# A nanobody against a tryptophan-bearing loop of an AraC-family regulator

A tryptophan, set just after a proline in a loop, was the most distinctive residue of the site studied here. The target was an AraC-family transcriptional regulator from Vibrionaceae, possibly a single domain of it, and the binder was a nanobody. All structures were computed, and all outcomes were judged from those modelled interfaces rather than measured.

Target sequence: MQFDVAQPDWFESVSALVISYSCLPWFNIDWFAQALGMTRRTLQRNLKARGLVFKQMKEQARLHKAMELLAYTDLSVAEISWQVGYTDLSNFNRAFKKRCGITPANYRNSLLER

Starting nanobody: QVKLEESGGGLVQAGGSLRLSCAASGSISSIFTMGWFRQAPGKEREFVADIITENDLTYYADSVKGRFTIYRDNYKNTVYLQMNSLKPEDTAVYYCNAFDSRTRLFYWGQGTQVTVSS

Folding the sequences together gives this model.
């Protein structure tokens, strides 16, 4: 896959690809930059020019998918963690709580009360 | 829906070899990777290896690099994991998986036990 940074829709395309691959445990900026036909530094610079950081984009995509799985499936919190690309359940719980303000279990319970 | 059927697990002595197989069926046209995770008792499920279905590029966990080889049979939608130089630390349930990049879902097999005796 290759993209031209001069194209008007480059950012939307890059964002969609981050979302598409975010749950792969080996997905990282080096692989992504190579797939886009650019260096890591060039990718970081282009994202920064739009106020974005790759690591934050990936984390947001993973946690958004986790919220979806918590809402619409019976998968356990542990199963969801590795489904969305985390290798350590504690890191998943911490990242989820930091973004959402509550634990994954409490988030699911809050949906059932509504 | 994607269905995954695993085979090839078993008991082997340290230093031995096993080959795991996983056949995929169903709605497989949007599958981006096929591969393997494993889970030892009391531990979290961890990535082992996968292969990108479009171009057959492979990725391995550091703990298995050089000992394990993943490859595909393009005609049967089957992925294989050749496991050589097995160690007791490789003892785990091995789960075949397929990742659909459109839905961002992993599909999982039911797992096959690999036990490496010392």
């Amino acid at each position: 896959m290759q993209f031209d940074v001069a194209q008007p829709d480059w950012f939307e395309s890059v964002s969609a690809l981050v979302i598409s691959y975010s749950c792969l445990p080996w997905f990282n900026i080096d692989w992504f930059a190579q797939a886009l036909g650019m260096t890591r530094r060039t990718l970081q610079r282009n994202l920064k020019a739009r106020g974005l950081v790759f690591k934050q984009m990936k984390e947001q995509a993973r946690l958004h998918k986790a919220m979806e799985l918590l809402a619409y499936t019976d998968l356990s919190v542990a199963e969801i963690s590795w489904q969305v690309g985390y290798t350590d359940l504690s890191n998943f719980n911490r990242a989820f709580k930091k973004r959402c303000g509550i634990t994954p279990a409490n988030y699911r319970n809050s949906l059932l009360e509504r | 829906q994607v269905k995954l059927e695993e085979s090839g697990g078993g008991l082997v002595q340290a230093g031995g070899s096993l080959r795991l197989s996983c056949a995929a069926s169903g709605s497989i046209s949007s599958i981006f990777t096929m591969g393997w995770f494993r889970q030892a008792p009391g531990k979290e499920r961890e990535f082992v290896a996968d292969i990108i279905t479009e171009n057959d590029l492979t990725y391995y966990a550091d703990s298995v690099k050089g000992r394990f080889t993943i490859y595909r049979d393009n005609y049967k939608n089957t992925v294989y994991l050749q496991m050589n130089s097995l160690k007791p630390e490789d003892t785990a349930v091995y789960y075949c998986n397929a990742f659909d990049s459109r839905t961002r879902l992993f599909y999982w097999g039911q797992g096959t036990q690999v036990t490496v005796s010392s």

Numbering ran sequentially along each chain, without an antibody scheme. The site comprised the target's C23–W26 loop and nearby helical residues, including S20, Y21, W31, K65, W82 and Q83. Each step mutated the parent, the best nanobody up to that point, and was compared with it.

## The loop and its aromatic neighbours

The first step, D50L/Y59S/F106W, was expected to give a much weaker binder. In the parent, D50 of CDR2 hydrogen-bonded to target W26, while Y59 lay against target W26 and W31 and hydrogen-bonded to the latter. F106 of CDR3 covered target C23, L24 and Q83. The variant could not be placed reliably, and the loss could not be assigned to any one mutation.

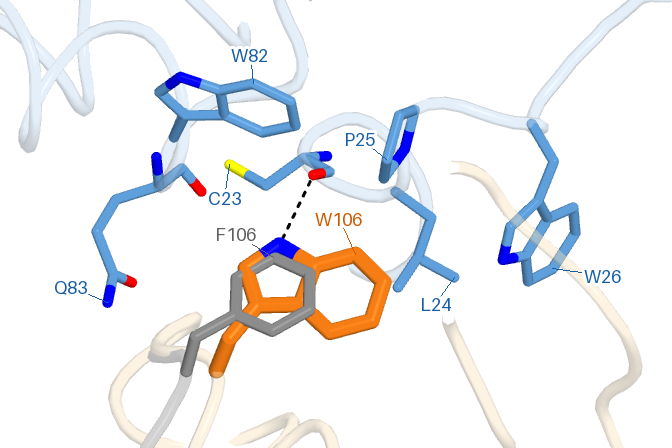
F106W near target C23, L24 and Q83, with the old side chain in gray, the new one in orange and target residues in blue. Here and below, any dashes link polar atoms that lie close in one sampled model; the text counts only contacts that most of the models share.

F32Y, in CDR1, was expected to hurt. The parent's phenylalanine rested against target Y21, L24 and W31, and the tyrosine variant had no dependable binding geometry. An added hydroxyl may have been awkward in these largely nonpolar surroundings.

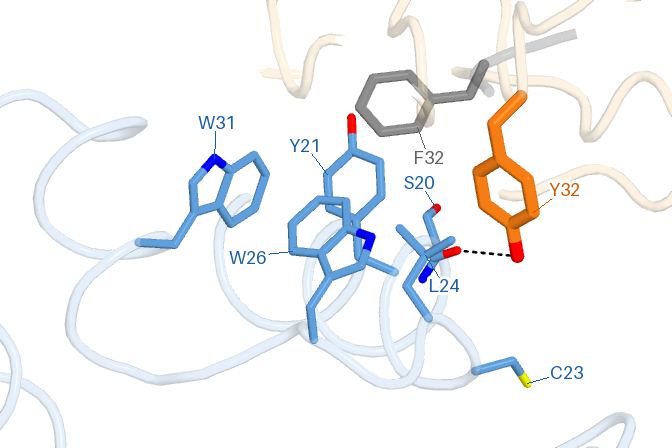
F32Y among target Y21, L24, W26 and W31.

D50T brought a large predicted loss. The aspartate had both touched and hydrogen-bonded to target W26, whereas the variant's placement was uncertain. A carboxylate is a good acceptor for an indole NH, and the shorter, neutral threonine probably could not stand in for it.

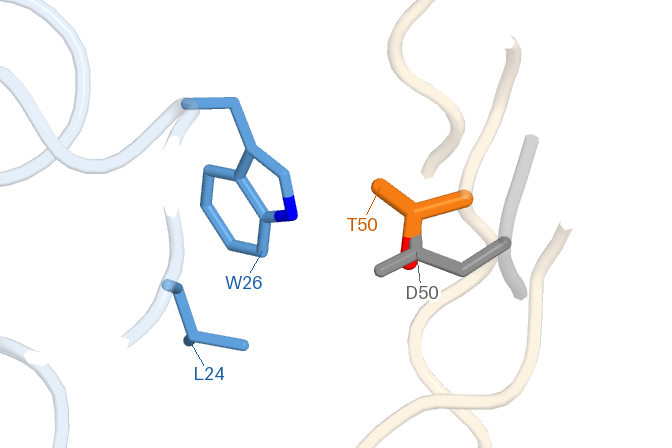
D50T beside target L24 and W26.

I52R/F99W/F106L was expected to weaken binding. Binder I52, in CDR2, had only grazed target W26, while F99 and F106 of CDR3 shared target C23 and L24. No trustworthy complex emerged. Enlarging one ring and removing the other could have spoiled their joint fit, although the new arginine might also have contributed.

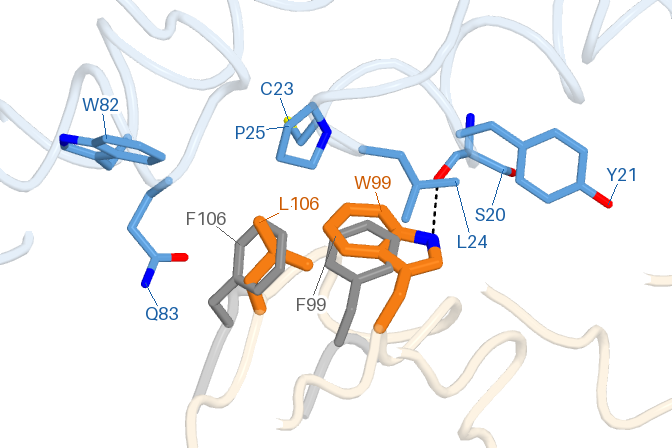
F106L and F99W around target C23, L24 and Q83.

## The helical flanks of the loop

F32L/Y59W/R104V was expected to hurt badly. It altered both binder rings that met target W31, along with the CDR3 arginine that lay against target I19, S20 and K65. Valine removed a positive charge from beside that lysine, but any benefit was hidden in a variant whose orientation remained unresolved.

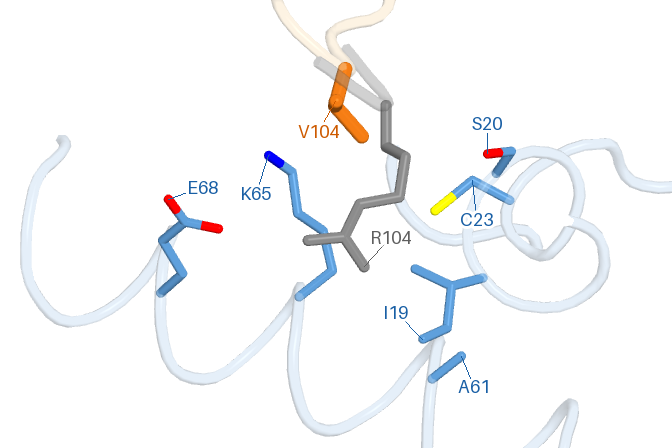
R104V, laid onto the parent's pose, near target I19, S20 and K65.

S101L gave a predicted gain and became the parent. The CDR3 serine had touched only target Y21, whereas leucine reached both S20 and Y21, plausibly covering more of that helix with its larger nonpolar side chain. Elsewhere, binder F32 picked up target W26, and binder F106 formed a backbone hydrogen bond with target Q83.

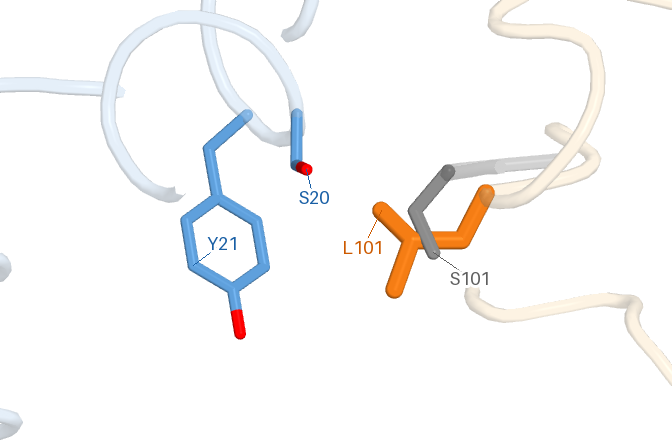
S101L next to target S20 and Y21.

F32K/Y59I/R104D was expected to be a weaker binder. Binder D104 turned the like-charge pairing with target K65 into a salt bridge but no longer touched target I19 or S20. Binder K32 hydrogen-bonded to target S20 and kept Y21 while giving up L24 and W26, and binder I59 kept target W26 but lost W31. Binder F47 also left target P25, and binder L101 left target S20 and Y21. The new polar bonds apparently did not repay so much lost packing.

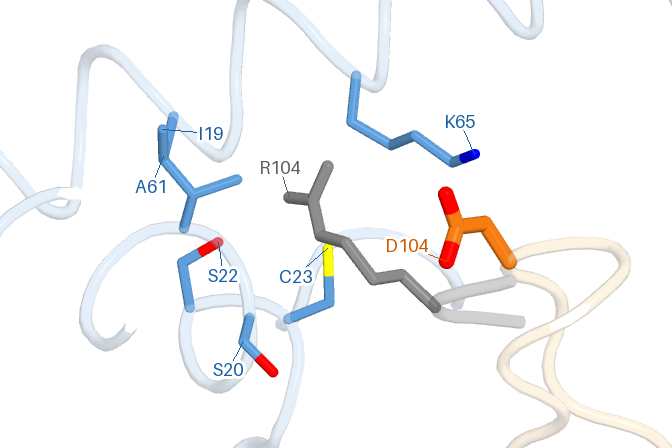
R104D near target I19, S20 and K65.

## The C23–W26 loop and Q83

A large predicted loss followed F106T. The parent's ring lay against target Q83, with a backbone hydrogen bond to the same residue, and the variant found no well-defined position. A small, polar side chain probably left this space unfilled.

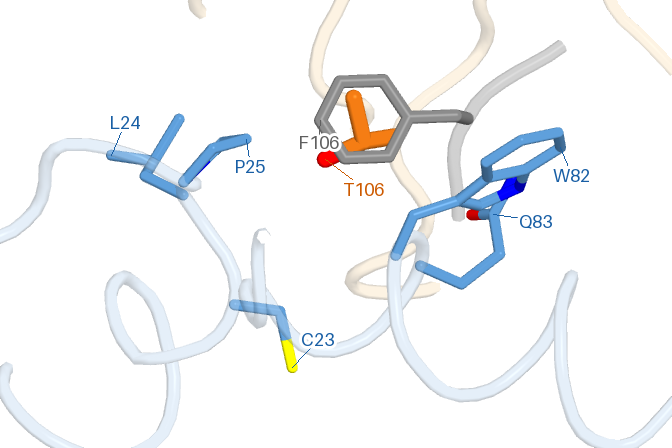
F106T near target C23, L24 and Q83.

T33H was also expected to give a much weaker binder. This CDR1 threonine had only brushed target L24 and W26, so its contacts did little to explain the result. The variant could not be modelled with confidence, and the bulkier imidazole may have crowded the loop.

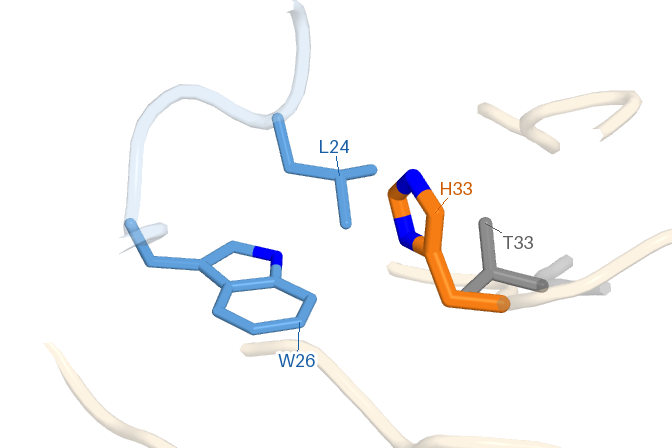
T33H beside target L24 and W26.

For F32V, the prediction was a steep loss. Phenylalanine had spanned target Y21, L24 and W26, and the valine variant lacked a reliable pose. Valine is nonpolar too, but was probably too short to bridge these residues.

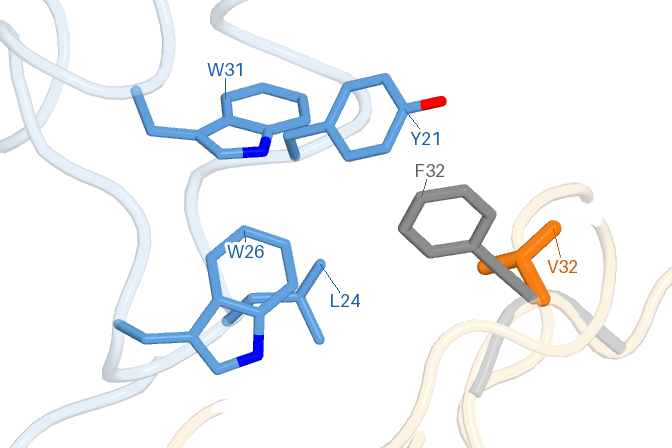
F32V among target Y21, L24, W26 and W31.

F106V was expected to hurt severely. It removed the ring that met target Q83 and left the complex poorly defined. Valine resembles threonine in shape but has no hydroxyl, so the two results together suggested that size and shape mattered here more than polarity.

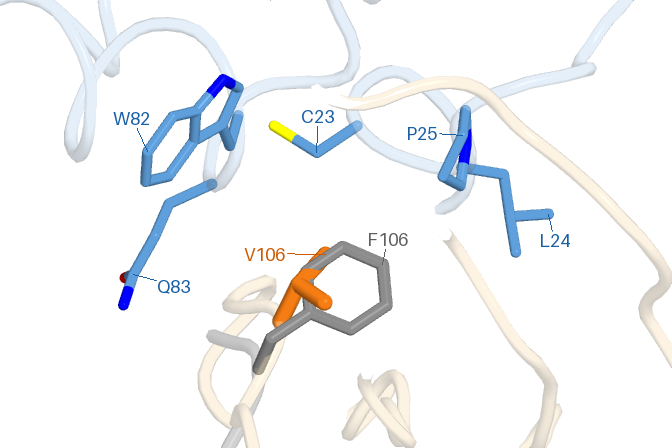
F106V near target C23, L24 and Q83.

F32Y/D50V/F99Q produced a large predicted loss. It removed the binder's carboxylate at target W26 and its ring at target C23 and L24, and added a hydroxyl to the ring beside target Y21. With no credible pose, the effects could not be separated, although replacing D50 alone had already been costly.

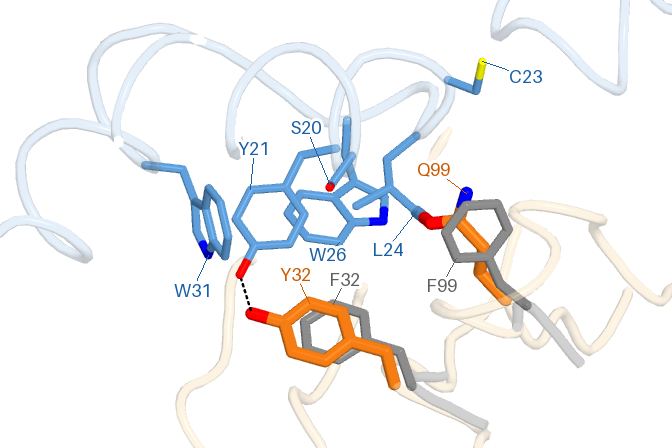
F32Y and F99Q near target Y21, C23, L24 and W26.

## The helix at S20 and Y21

F99Y was expected to help and was carried forward with S101L. Tyrosine kept the phenylalanine's contacts with target C23 and L24 and added a hydrogen bond to the backbone of target S20. The gain probably came from giving a well-placed ring a hydroxyl that had a partner within reach.

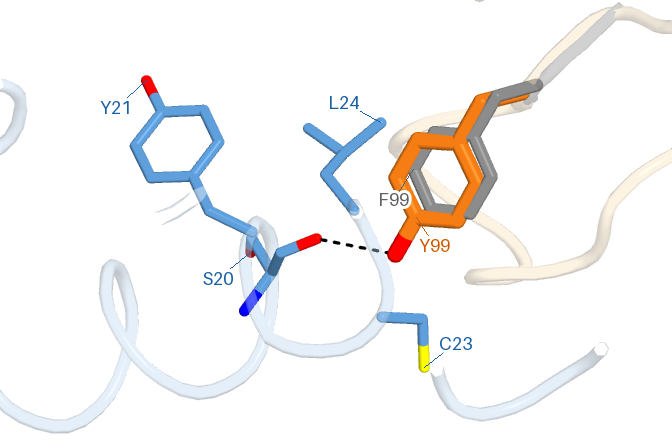
F99Y beside target S20, C23 and L24.

F32Y, applied to this new parent, was expected to give a weaker binder. The phenylalanine here touched target Y21, L24, W26 and W31. Tyrosine kept all but W31, and binder F106 lost target L24. Unlike the hydroxyl at position 99, this one gained no hydrogen bond to the target that might have offset the disturbance.

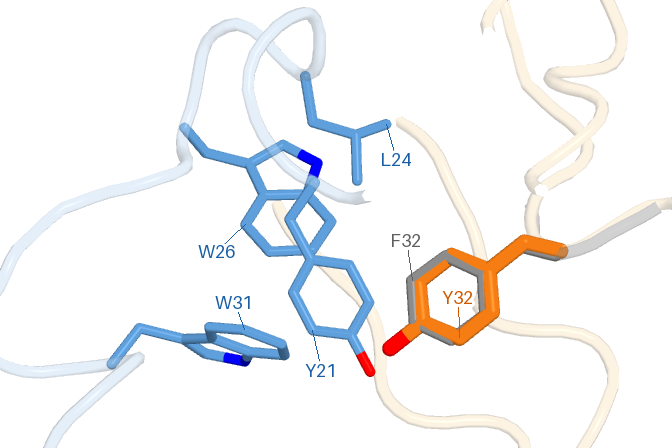
F32Y among target Y21, L24, W26 and W31.

R104Y registered a predicted loss. Tyrosine touched and hydrogen-bonded to target S20 but gave up the arginine's contacts with target I19 and K65. Relieving the like-charge pairing was seemingly not enough when contact with the lysine disappeared as well.

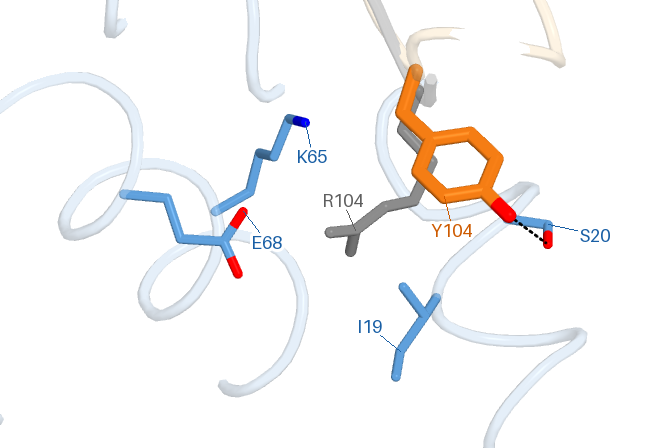
R104Y near target I19, S20 and K65.

F32Y/T33S/R104L was expected to be a stronger binder, and all three mutations entered the parent. Binder L104 lay against target S20 and made a backbone hydrogen bond with target K65, engaging the lysine without a competing charge, though it lost target I19. Binder Y32 again held target Y21, L24 and W26 without W31, while binder S33 only skimmed target L24. Framework E44 came against the like-charged target D88, and binder Y99, L101 and L105 lost target C23, S20 and K65, respectively.

Since F32Y alone had been unfavorable, the gain presumably depended on the other mutations or on the combination. The leucine may have suited target K65, or the smaller serine may have made room for the tyrosine, but neither was tested alone.

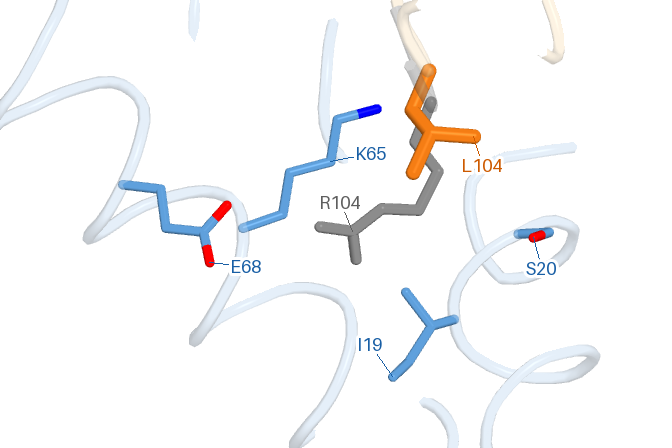
R104L near target I19, S20 and K65.

## CDR1 and CDR2 outside the contact surface

I28T/E54A/L57I was expected to hurt. None of these binder positions, the first in CDR1 and the others in CDR2, touched the target consistently before or after mutation. The contacts therefore offered no explanation.

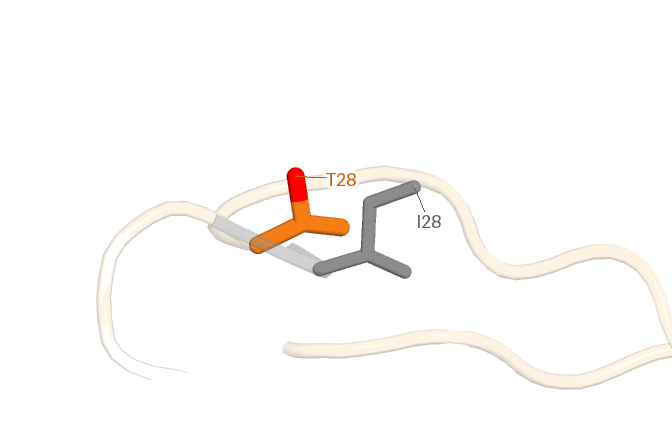
I28T, with no target residue close enough to be drawn.

I28T alone also gave a predicted loss. Neither side chain made lasting contact with the target, although binder E44 now touched target T87 and binder L105 touched target L69. These additions did not account for the outcome, which may have reflected an indirect effect on the shape of CDR1.

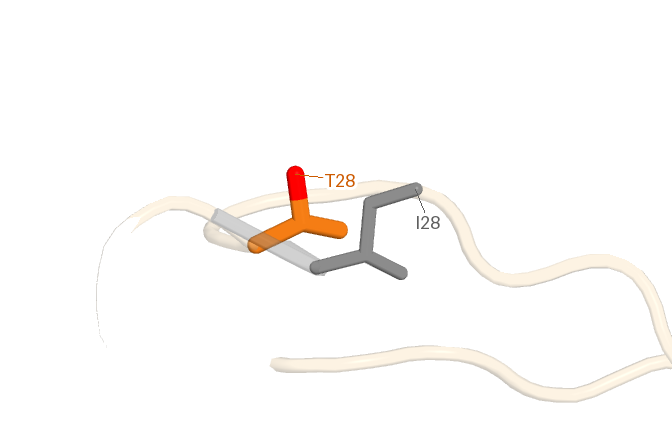
The single mutation I28T, with no target residue near enough to be shown.

## The interface as a whole

The best design carried F32Y/T33S/F99Y/S101L/R104L. It was expected to be a much stronger binder than the starting nanobody, although its interface was modelled with only moderate confidence.

Final nanobody: QVKLEESGGGLVQAGGSLRLSCAASGSISSIYSMGWFRQAPGKEREFVADIITENDLTYYADSVKGRFTIYRDNYKNTVYLQMNSLKPEDTAVYYCNAYDLRTLLFYWGQGTQVTVSS

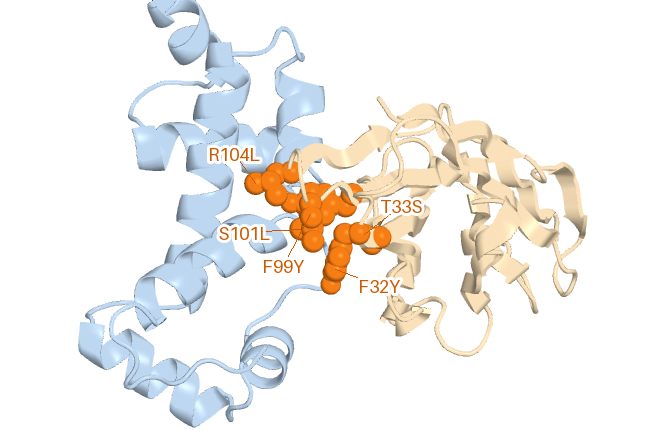
The whole final complex, with the target in pale blue, the binder in pale orange and side chains that differ from the start as orange spheres.

The predictions favored a largely aromatic cover for the target loop. Binder positions 32, 99 and 106 all met target L24, with phenylalanine at 106 also reaching target C23 and Q83. Tyrosine was preferred at 99, where it could hydrogen-bond to the backbone of target S20. Position 32 favored a ring, with tyrosine succeeding only alongside T33S/R104L. Target W26 was best served by the hydrogen bond from binder D50, with binder Y59 spanning target W26 and W31. Framework F37 and F47 met target P25 and framework R45 met target W82, but these were never varied.

Along the helices, the predictions favored leucine at binder position 101, although its direct contacts did not persist in the final model. Leucine at 104, beside target S20 and K65, was supported only in combination. The changes to avoid were small branched residues at binder positions 32 and 106, loss of the aspartate at 50, histidine at 33, tyrosine at 104 and threonine at 28. More generally, new polar bonds were favored when the existing packing survived, and disfavored when they came at its expense.